Antibody Fv design against a Brevibacillus maturase

Target, the maturase or possibly one domain of it: MERDGQAAKGEQELLRLYILFGLLFRAVMADWERMRQVPLKLSYHWLFEELSRWAERQHHRLRRHLRQRGCVLLSARREQGVYVVQYRLRGYVREAVYFIEVLRAECQELVRLWIMQQHVLRQDPGAMGPERHARQIGREEEGEKAT

Starting Fv, numbered sequentially along each chain: VH: QVQLQQSDAELVKPGASVKISCKASGYTFTNDEMHWVKQKPEQGLEWIGYILPEVDYTKYNEKFKGKATLTADKSSSTAYMQLNSLTSEDSAVYFCKMLDFDYWGQGTTLTVSS VL: DIVMTQSQKFMSTSLGNRVSVTCKASQNINKYVAWFQQKPGQSPKTLIYSASTRFSGVPDRFTGSGSGTDFTLTINNVQSEDLAEYFCQQGSTIPWTFGGGTKLEIK

Modelled complex:
Amino acid sequence: MERDGQAAKGEQELLRLYILFGLLFRAVMADWERMRQVPLKLSYHWLFEELSRWAERQHHRLRRHLRQRGCVLLSARREQGVYVVQYRLRGYVREAVYFIEVLRAECQELVRLWIMQQHVLRQDPGAMGPERHARQIGREEEGEKAT
Amino acid sequence: QVQLQQSDAELVKPGASVKISCKASGYTFTNDEMHWVKQKPEQGLEWIGYILPEVDYTKYNEKFKGKATLTADKSSSTAYMQLNSLTSEDSAVYFCKMLDFDYWGQGTTLTVSS
Amino acid sequence: DIVMTQSQKFMSTSLGNRVSVTCKASQNINKYVAWFQQKPGQSPKTLIYSASTRFSGVPDRFTGSGSGTDFTLTINNVQSEDLAEYFCQQGSTIPWTFGGGTKLEIK
Repeated sequence: MERDGQAAKGEQELLRLYILFGLLFRAVMADWERMRQVPLKLSYHWLFEELSRWAERQHHRLRRHLRQRGCVLLSARREQGVYVVQYRLRGYVREAVYFIEVLRAECQELVRLWIMQQHVLRQDPGAMGPERHARQIGREEEGEKAT
Repeated sequence: QVQLQQSDAELVKPGASVKISCKASGYTFTNDEMHWVKQKPEQGLEWIGYILPEVDYTKYNEKFKGKATLTADKSSSTAYMQLNSLTSEDSAVYFCKMLDFDYWGQGTTLTVSS
Repeated sequence: DIVMTQSQKFMSTSLGNRVSVTCKASQNINKYVAWFQQKPGQSPKTLIYSASTRFSGVPDRFTGSGSGTDFTLTINNVQSEDLAEYFCQQGSTIPWTFGGGTKLEIK
């Protein structure tokens, strides 16, 4: 029963990562649509397709983990300079608030880490799965084993 | 060990203002909500609001807008609640609380007396 | 605002008995209620959240039940240290509101 206090720290970070991968997926899809409208010399479909699939898989995985811990996102909205997320945890409706500029920078860092992950997979395909790598980007302890 | 230490009891006159502090120790005071709760002897508990110190974001119970102002100092890990235009109805014990860890301050008794 | 009503302000019981503290919400709040214990001269402590889930370290003689508008905290095998005031709180809608409290006396 030690999980209540420690789980709250883990749940906050899982929520943050869930938000990030959702935003990343939507950003990648939007950028892909824009690039389709421009005549380009090279095809980038592989890049957007693989990156968007990865982001979507992480987003769904994190949603499942949050639900298993009783953490459910209810709504999200932008306010001047911040992204406000309403969620429920342990029976309380609560809000998480993030600087938009920080979220954007972290999404960009996720792309960089995804690229590095592709390099590792070429050298050692079993070394790190996308899901484990995403958790390391968040710098959170492994709470998933306990569920 | 996380501890929440509140400032000492206050005796003040009607119309004055007071600032109650809540210092968190044994914990990094960054991304967690700090809640404030009022308790009057015969009327129970009321939720005042919270602050998210990392982003300086506050949420108030509508009853306390204009009465209470929540601030925080991240460098000292201290949250503050200022109460303005005090009346006898503001006499109570005030608690700070971290919601997820069920850590409560020891309470600060405010007495408003003419 | 959602009104949380604890109709009994005082209850008296004997050691070893079973006692039930009730709380009624003015509207449907699903299971989004918490229960607190406050001993004389102390800060409140969480017993139950989400209607029926015990908080870490809470003895299993404390159980919570109910959903919708009617909620119950049951204390089995009442001990002398259970002398306290008990509050419900709804977490469904801001502002989070408390019941008026029920003081339990041990005879």

Every structure and outcome described here comes from computational prediction, and none from a binding experiment.

1. Heavy E33Q + heavy V55P underperforms the starting design by a wide margin in silico. In CDR-H1, heavy Glu33 forms a salt bridge with target Arg94, whereas the neutral Gln hydrogen-bonds to the backbone of target Glu95. In CDR-H2, Pro55 still rests against target Val97 and Phe99, as Val did, but several CDR-L3 hydrogen bonds to the target disappear. The lost charge pair is a plausible cause, though proline may also strain its loop. The starting design remains the template.

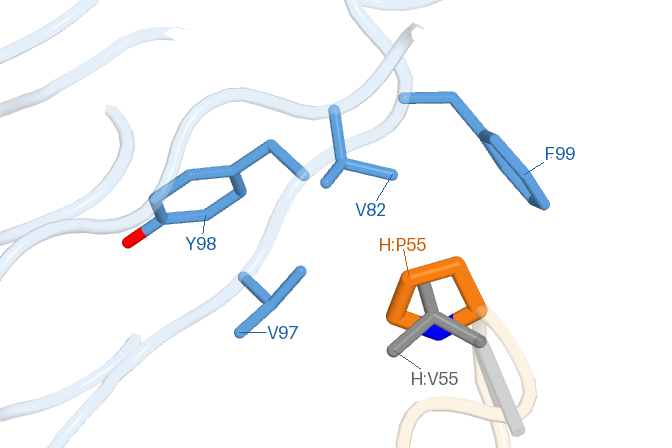
Heavy V55P near target Val97, Tyr98 and Phe99, with the old side chain gray, the new one orange and target residues blue. The close-ups each come from a single predicted structure, whose polar contacts are dashed; the description keeps to bonds found in a majority of the models.

2. Light S50W + light G91Q is strongly disfavored by the calculation. In the template, light Ser50 of CDR-L2 hydrogen-bonds to the backbone of target Gly91, while light Gly91 of CDR-L3 uses its own backbone to bond with target Arg88 and Val93. The candidate cannot be placed reliably, so its contacts are unknown. Either larger side chain could crowd this close approach.

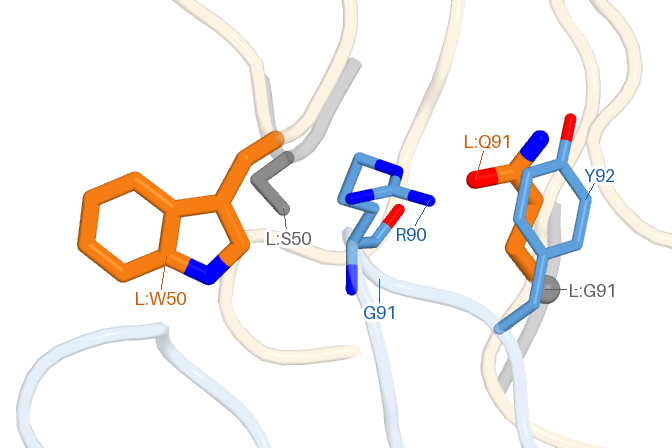
Light G91Q and S50W laid onto the template's pose, beside target Arg90, Gly91 and Tyr92.

3. With heavy Y27F + light S50A, predicted affinity decreases. Heavy Tyr27 only grazes target Lys9, and Phe makes no lasting contact. Light Ala50 lacks the hydroxyl that bonded to target Gly91, and the CDR-L3 backbone bonds to target Arg88 also go, although light Tyr32 gains one to that residue. The serine looks the likelier loss, but the mutations are not tested apart.

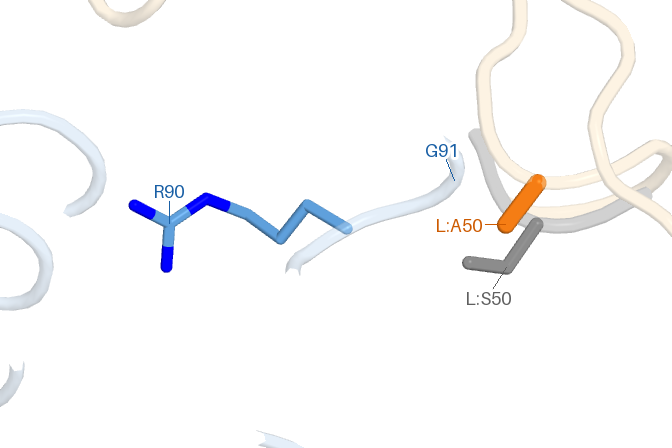
Light S50A beside target Arg90 and Gly91.

4. Heavy E33W + light G91I is predicted to destabilize the complex severely. Heavy Trp33 lies against target Glu95 and bonds to its backbone, but gives up the salt bridge to target Arg94. Light Ile91 adds contact with target Gly91 and Tyr92 and keeps the backbone bond to Val93, yet loses the one to Arg88. Light Ala34 also parts from target Tyr92, suggesting that the branched side chain intrudes on the space around that ring.

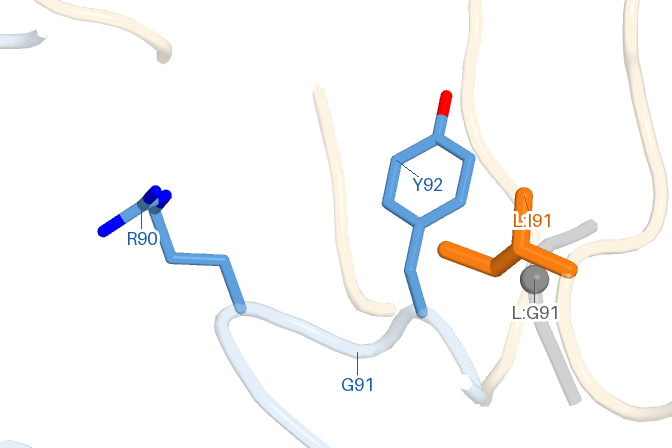
Light G91I with target Arg90, Gly91 and Tyr92.

5. Heavy L99P + light G91A outperforms the template in silico. In CDR-H3, Leu99 touches target Tyr92 and Arg94, while Pro touches only Arg94. Light Ala91 now meets target Tyr92 and preserves the backbone bonds to Arg88 and Val93, so a methyl group seems to fit without disturbing them. Heavy Glu33 also settles against target Arg94. The credit cannot be divided, and both mutations enter the new template.

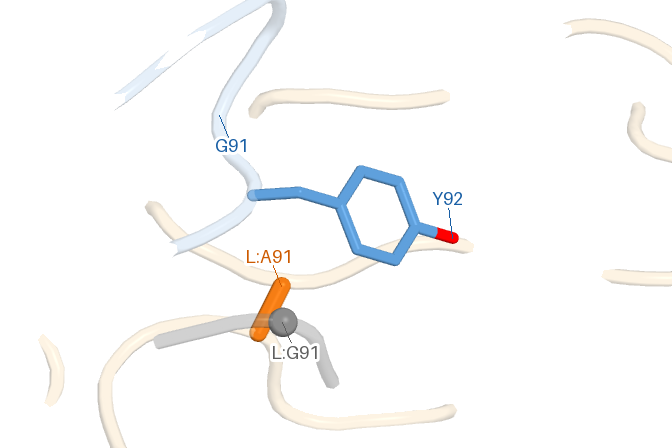
Light G91A next to target Gly91 and Tyr92.

6. Predicted affinity falls sharply for heavy L52P + light I94P. In the template, heavy Leu52 of CDR-H2 lies on target Val97, and light Ile94 of CDR-L3 covers target Val93 and Glu95. No dependable binding mode emerges for the candidate. Proline removes a backbone NH and restricts the chain, so either loop may lose the shape that fits this target strand.

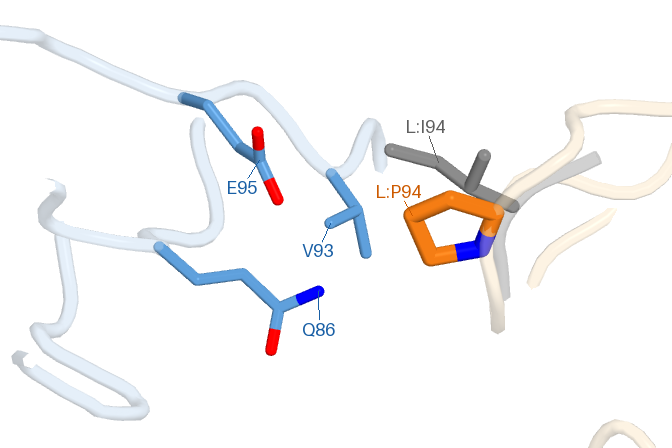
Light I94P with target Gln86, Val93 and Glu95.

7. Heavy D100E + light S92Y leaves predicted affinity essentially unchanged. The longer Glu100 in CDR-H3 retains the salt bridges that Asp makes with target Arg90 and Arg94, and also reaches target Ala8. Light Tyr92 bonds to target Arg88 through its backbone, just as Ser does. Keeping the charge and the backbone bond probably explains the tolerance. Neither mutation is carried forward.

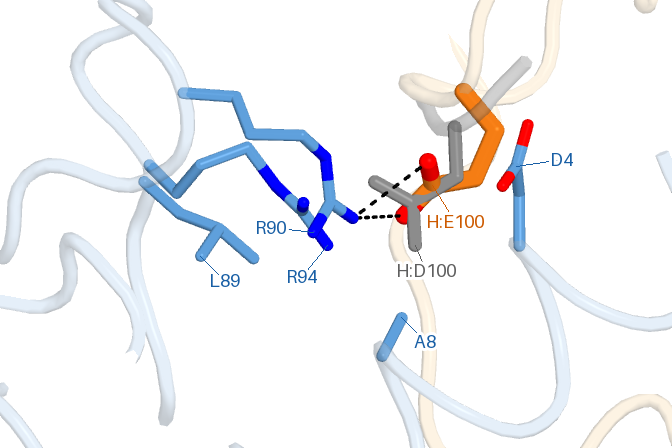
Heavy D100E among target Asp4, Ala8, Arg90 and Arg94.

8. The calculation disfavors heavy E33T + heavy Y57F. The short, neutral Thr33 gives up the salt bridge to target Arg94 and the bond to the backbone of Glu95, and neighboring heavy Asp32 loses its own bridge to Arg94. In CDR-H2, Phe57 keeps the hydrophobic contact with target Val84 and Val97 but lacks the hydroxyl that bonded to target Glu79. Either polar loss could account for the decline.

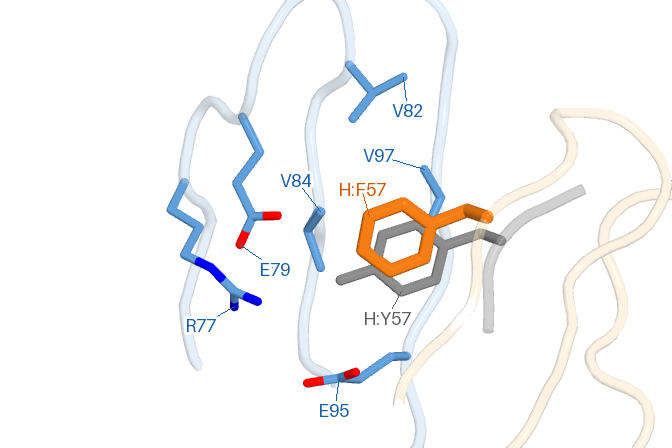
Heavy Y57F with target Arg77, Glu79, Val82, Val84 and Val97.

9. Heavy T28S + heavy L52Y is predicted to stabilize the complex. Heavy position 28 has no persistent target contact as Thr or Ser. Tyr52 spans target Ala96 and Val97, where Leu reached only Val97. Around it, heavy Val55 gains contact with target Tyr98, and heavy Tyr57 a hydrogen bond to target Arg77. Broader coverage of the strand by the ring is a reasonable, though not isolated, explanation. The candidate becomes the template.

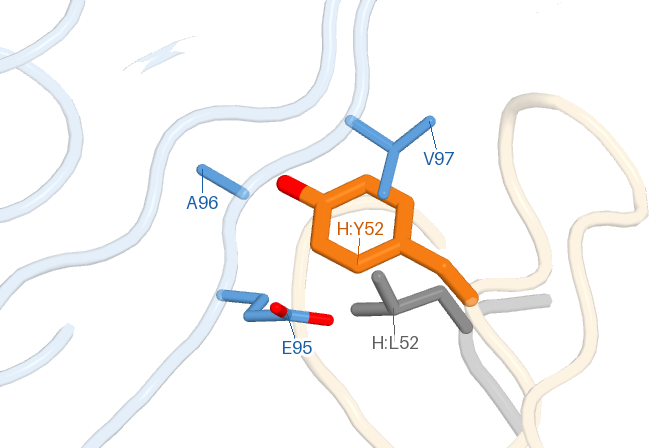
Heavy L52Y alongside target Glu95, Ala96 and Val97.

10. Heavy T30A + light S92Y performs on a par with the template in silico. Heavy position 30 stays clear of the target before and after, and light Tyr92 again keeps the backbone bond to target Arg88. The side chain at light 92 appears to matter little. The template is kept.

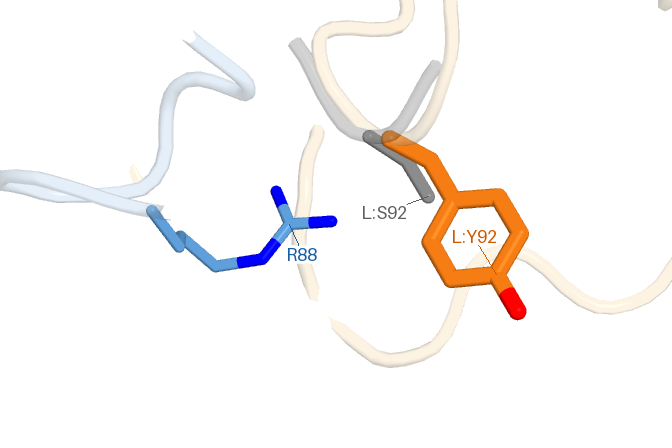
Light S92Y beside target Arg88.

11. Heavy E33L + light S50R underperforms in silico. Heavy Leu33 contacts target Val97 in place of Arg94 and Glu95, and the salt bridges from both heavy 32 and 33 to Arg94 vanish. Light Ser50 only brushes the target in this template. Arg lies against target Gly91 but brings positive charge near target Arg90. Extra hydrophobic contact does not seem to compensate for a poorer charge match.

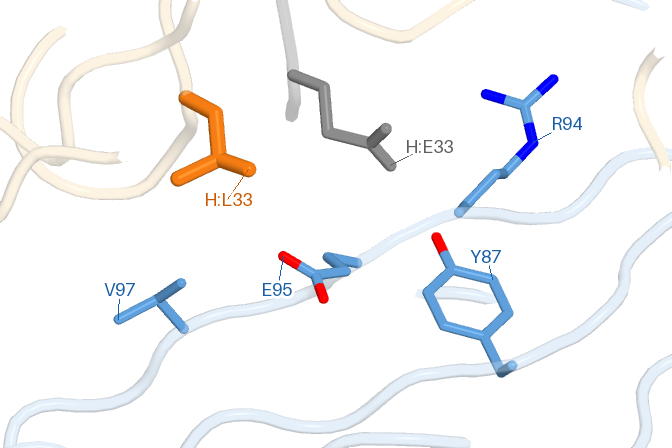
Heavy E33L with target Tyr87, Arg94, Glu95 and Val97.

12. For heavy V55F + light R54Q, the calculation predicts marked destabilization. Light position 54 has no stable contact as Arg or Gln. Heavy Phe55 touches the same target residues as Val, namely Val97, Tyr98 and Phe99, while heavy Tyr52 slips off target Ala96 and heavy Glu33 sits less closely on target Arg94. The ring may displace its neighbors, but these modest shifts do not explain so large a drop.

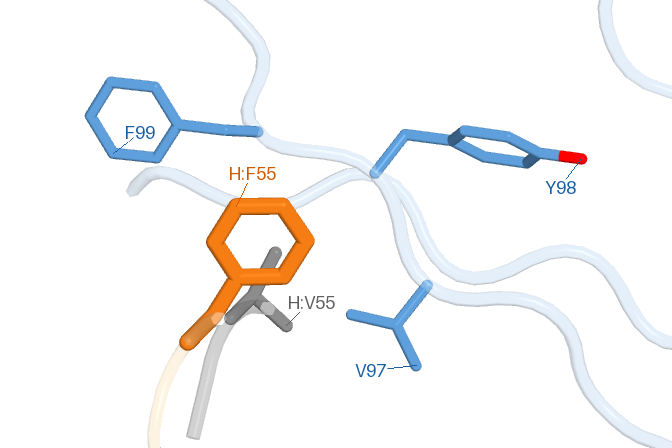
Heavy V55F against target Val97, Tyr98 and Phe99.

13. Light A91Y + light I94H is heavily disfavored by the calculation. The template's light Ala91 fits against target Tyr92, and light Ile94 against target Val93 and Glu95. The candidate yields no trustworthy pose. Tyr probably exceeds the room at light 91, in line with Gln and Ile, though the more polar His may also fit poorly at light 94.

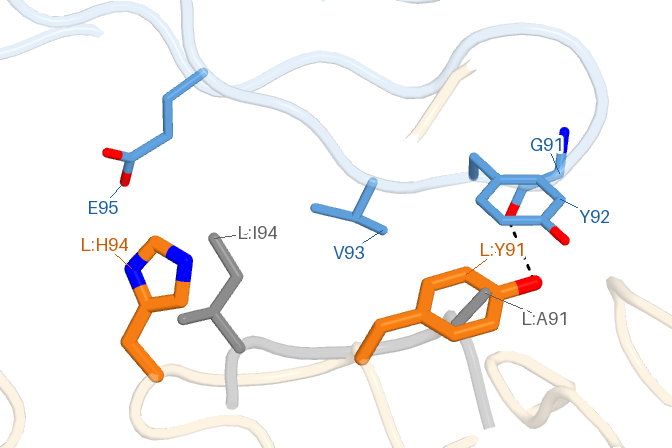
Light A91Y and I94H with target Gly91, Tyr92, Val93 and Glu95.

14. Heavy Y52N + light Y49F makes no clear difference to predicted affinity. Framework residue light 49 lies against target Arg90 with or without its hydroxyl. Heavy Asn52 loses target Ala96 and scarcely reaches Val97. Unless the mutations offset each other, the ring at heavy 52 is dispensable, which weakens the coverage explanation for candidate 9. The template stands.

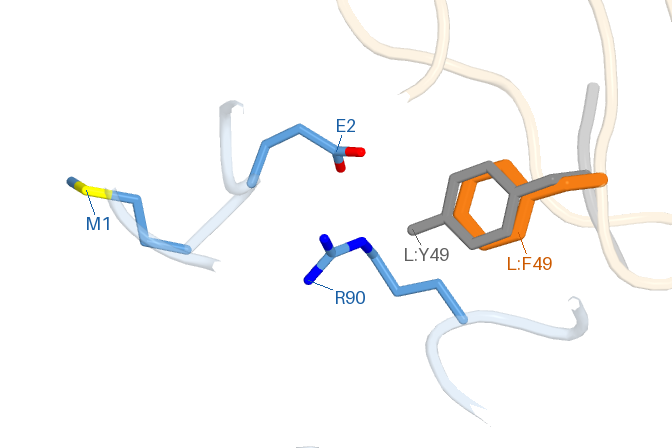
Light Y49F near target Met1, Glu2 and Arg90.

The best design overall is candidate 9, carrying heavy T28S + heavy L52Y + heavy L99P + light G91A. It outperforms the starting design in silico, and its interface is predicted with moderate confidence.

Final sequence: VH: QVQLQQSDAELVKPGASVKISCKASGYSFTNDEMHWVKQKPEQGLEWIGYIYPEVDYTKYNEKFKGKATLTADKSSSTAYMQLNSLTSEDSAVYFCKMPDFDYWGQGTTLTVSS VL: DIVMTQSQKFMSTSLGNRVSVTCKASQNINKYVAWFQQKPGQSPKTLIYSASTRFSGVPDRFTGSGSGTDFTLTINNVQSEDLAEYFCQQASTIPWTFGGGTKLEIK

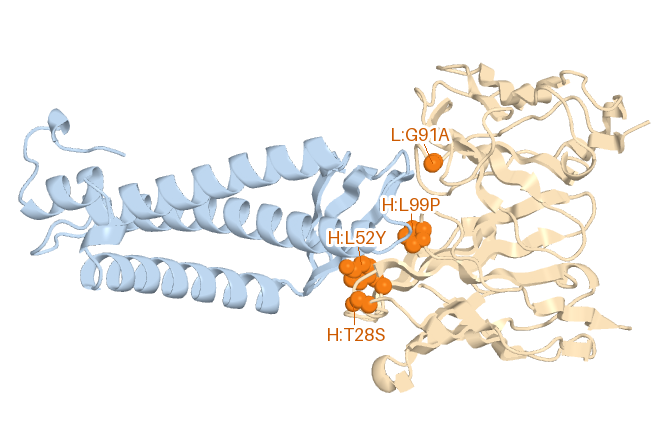
The final complex, with the target pale blue, the binder pale orange and side chains that differ from the start as orange spheres.

The predictions favor a binder that follows the target from Arg88 to Phe99 and meets its arginines with acids. Heavy Asp32 and Glu33 pair with target Arg94, and Asp or Glu at heavy 100 bridges Arg90 and Arg94. Every candidate replacing heavy Glu33 fares worse, although each carries a second mutation.

Around target Tyr92, the calculations favor small residues: Ala at light 91, adopted together with Pro at heavy 99, and Ser at light 50. Light Ala34, Gln89 and Trp96 surround the target ring, while the CDR-L3 backbone bonds to target Arg88 and Val93. Further along, the favored set is Ile at light 94, compact Val at heavy 55 against target Val97 to Phe99, and Tyr at heavy 57, whose hydroxyl can reach target Arg77 and Glu79.

Heavy 52 tolerates Tyr or Asn, light 92 Ser or Tyr, and light 49 Tyr or Phe. On this paired evidence, the changes to avoid are loss of the acid at heavy 33, bulk at light 50, light 91 or heavy 55, and proline at heavy 52, heavy 55 or light 94.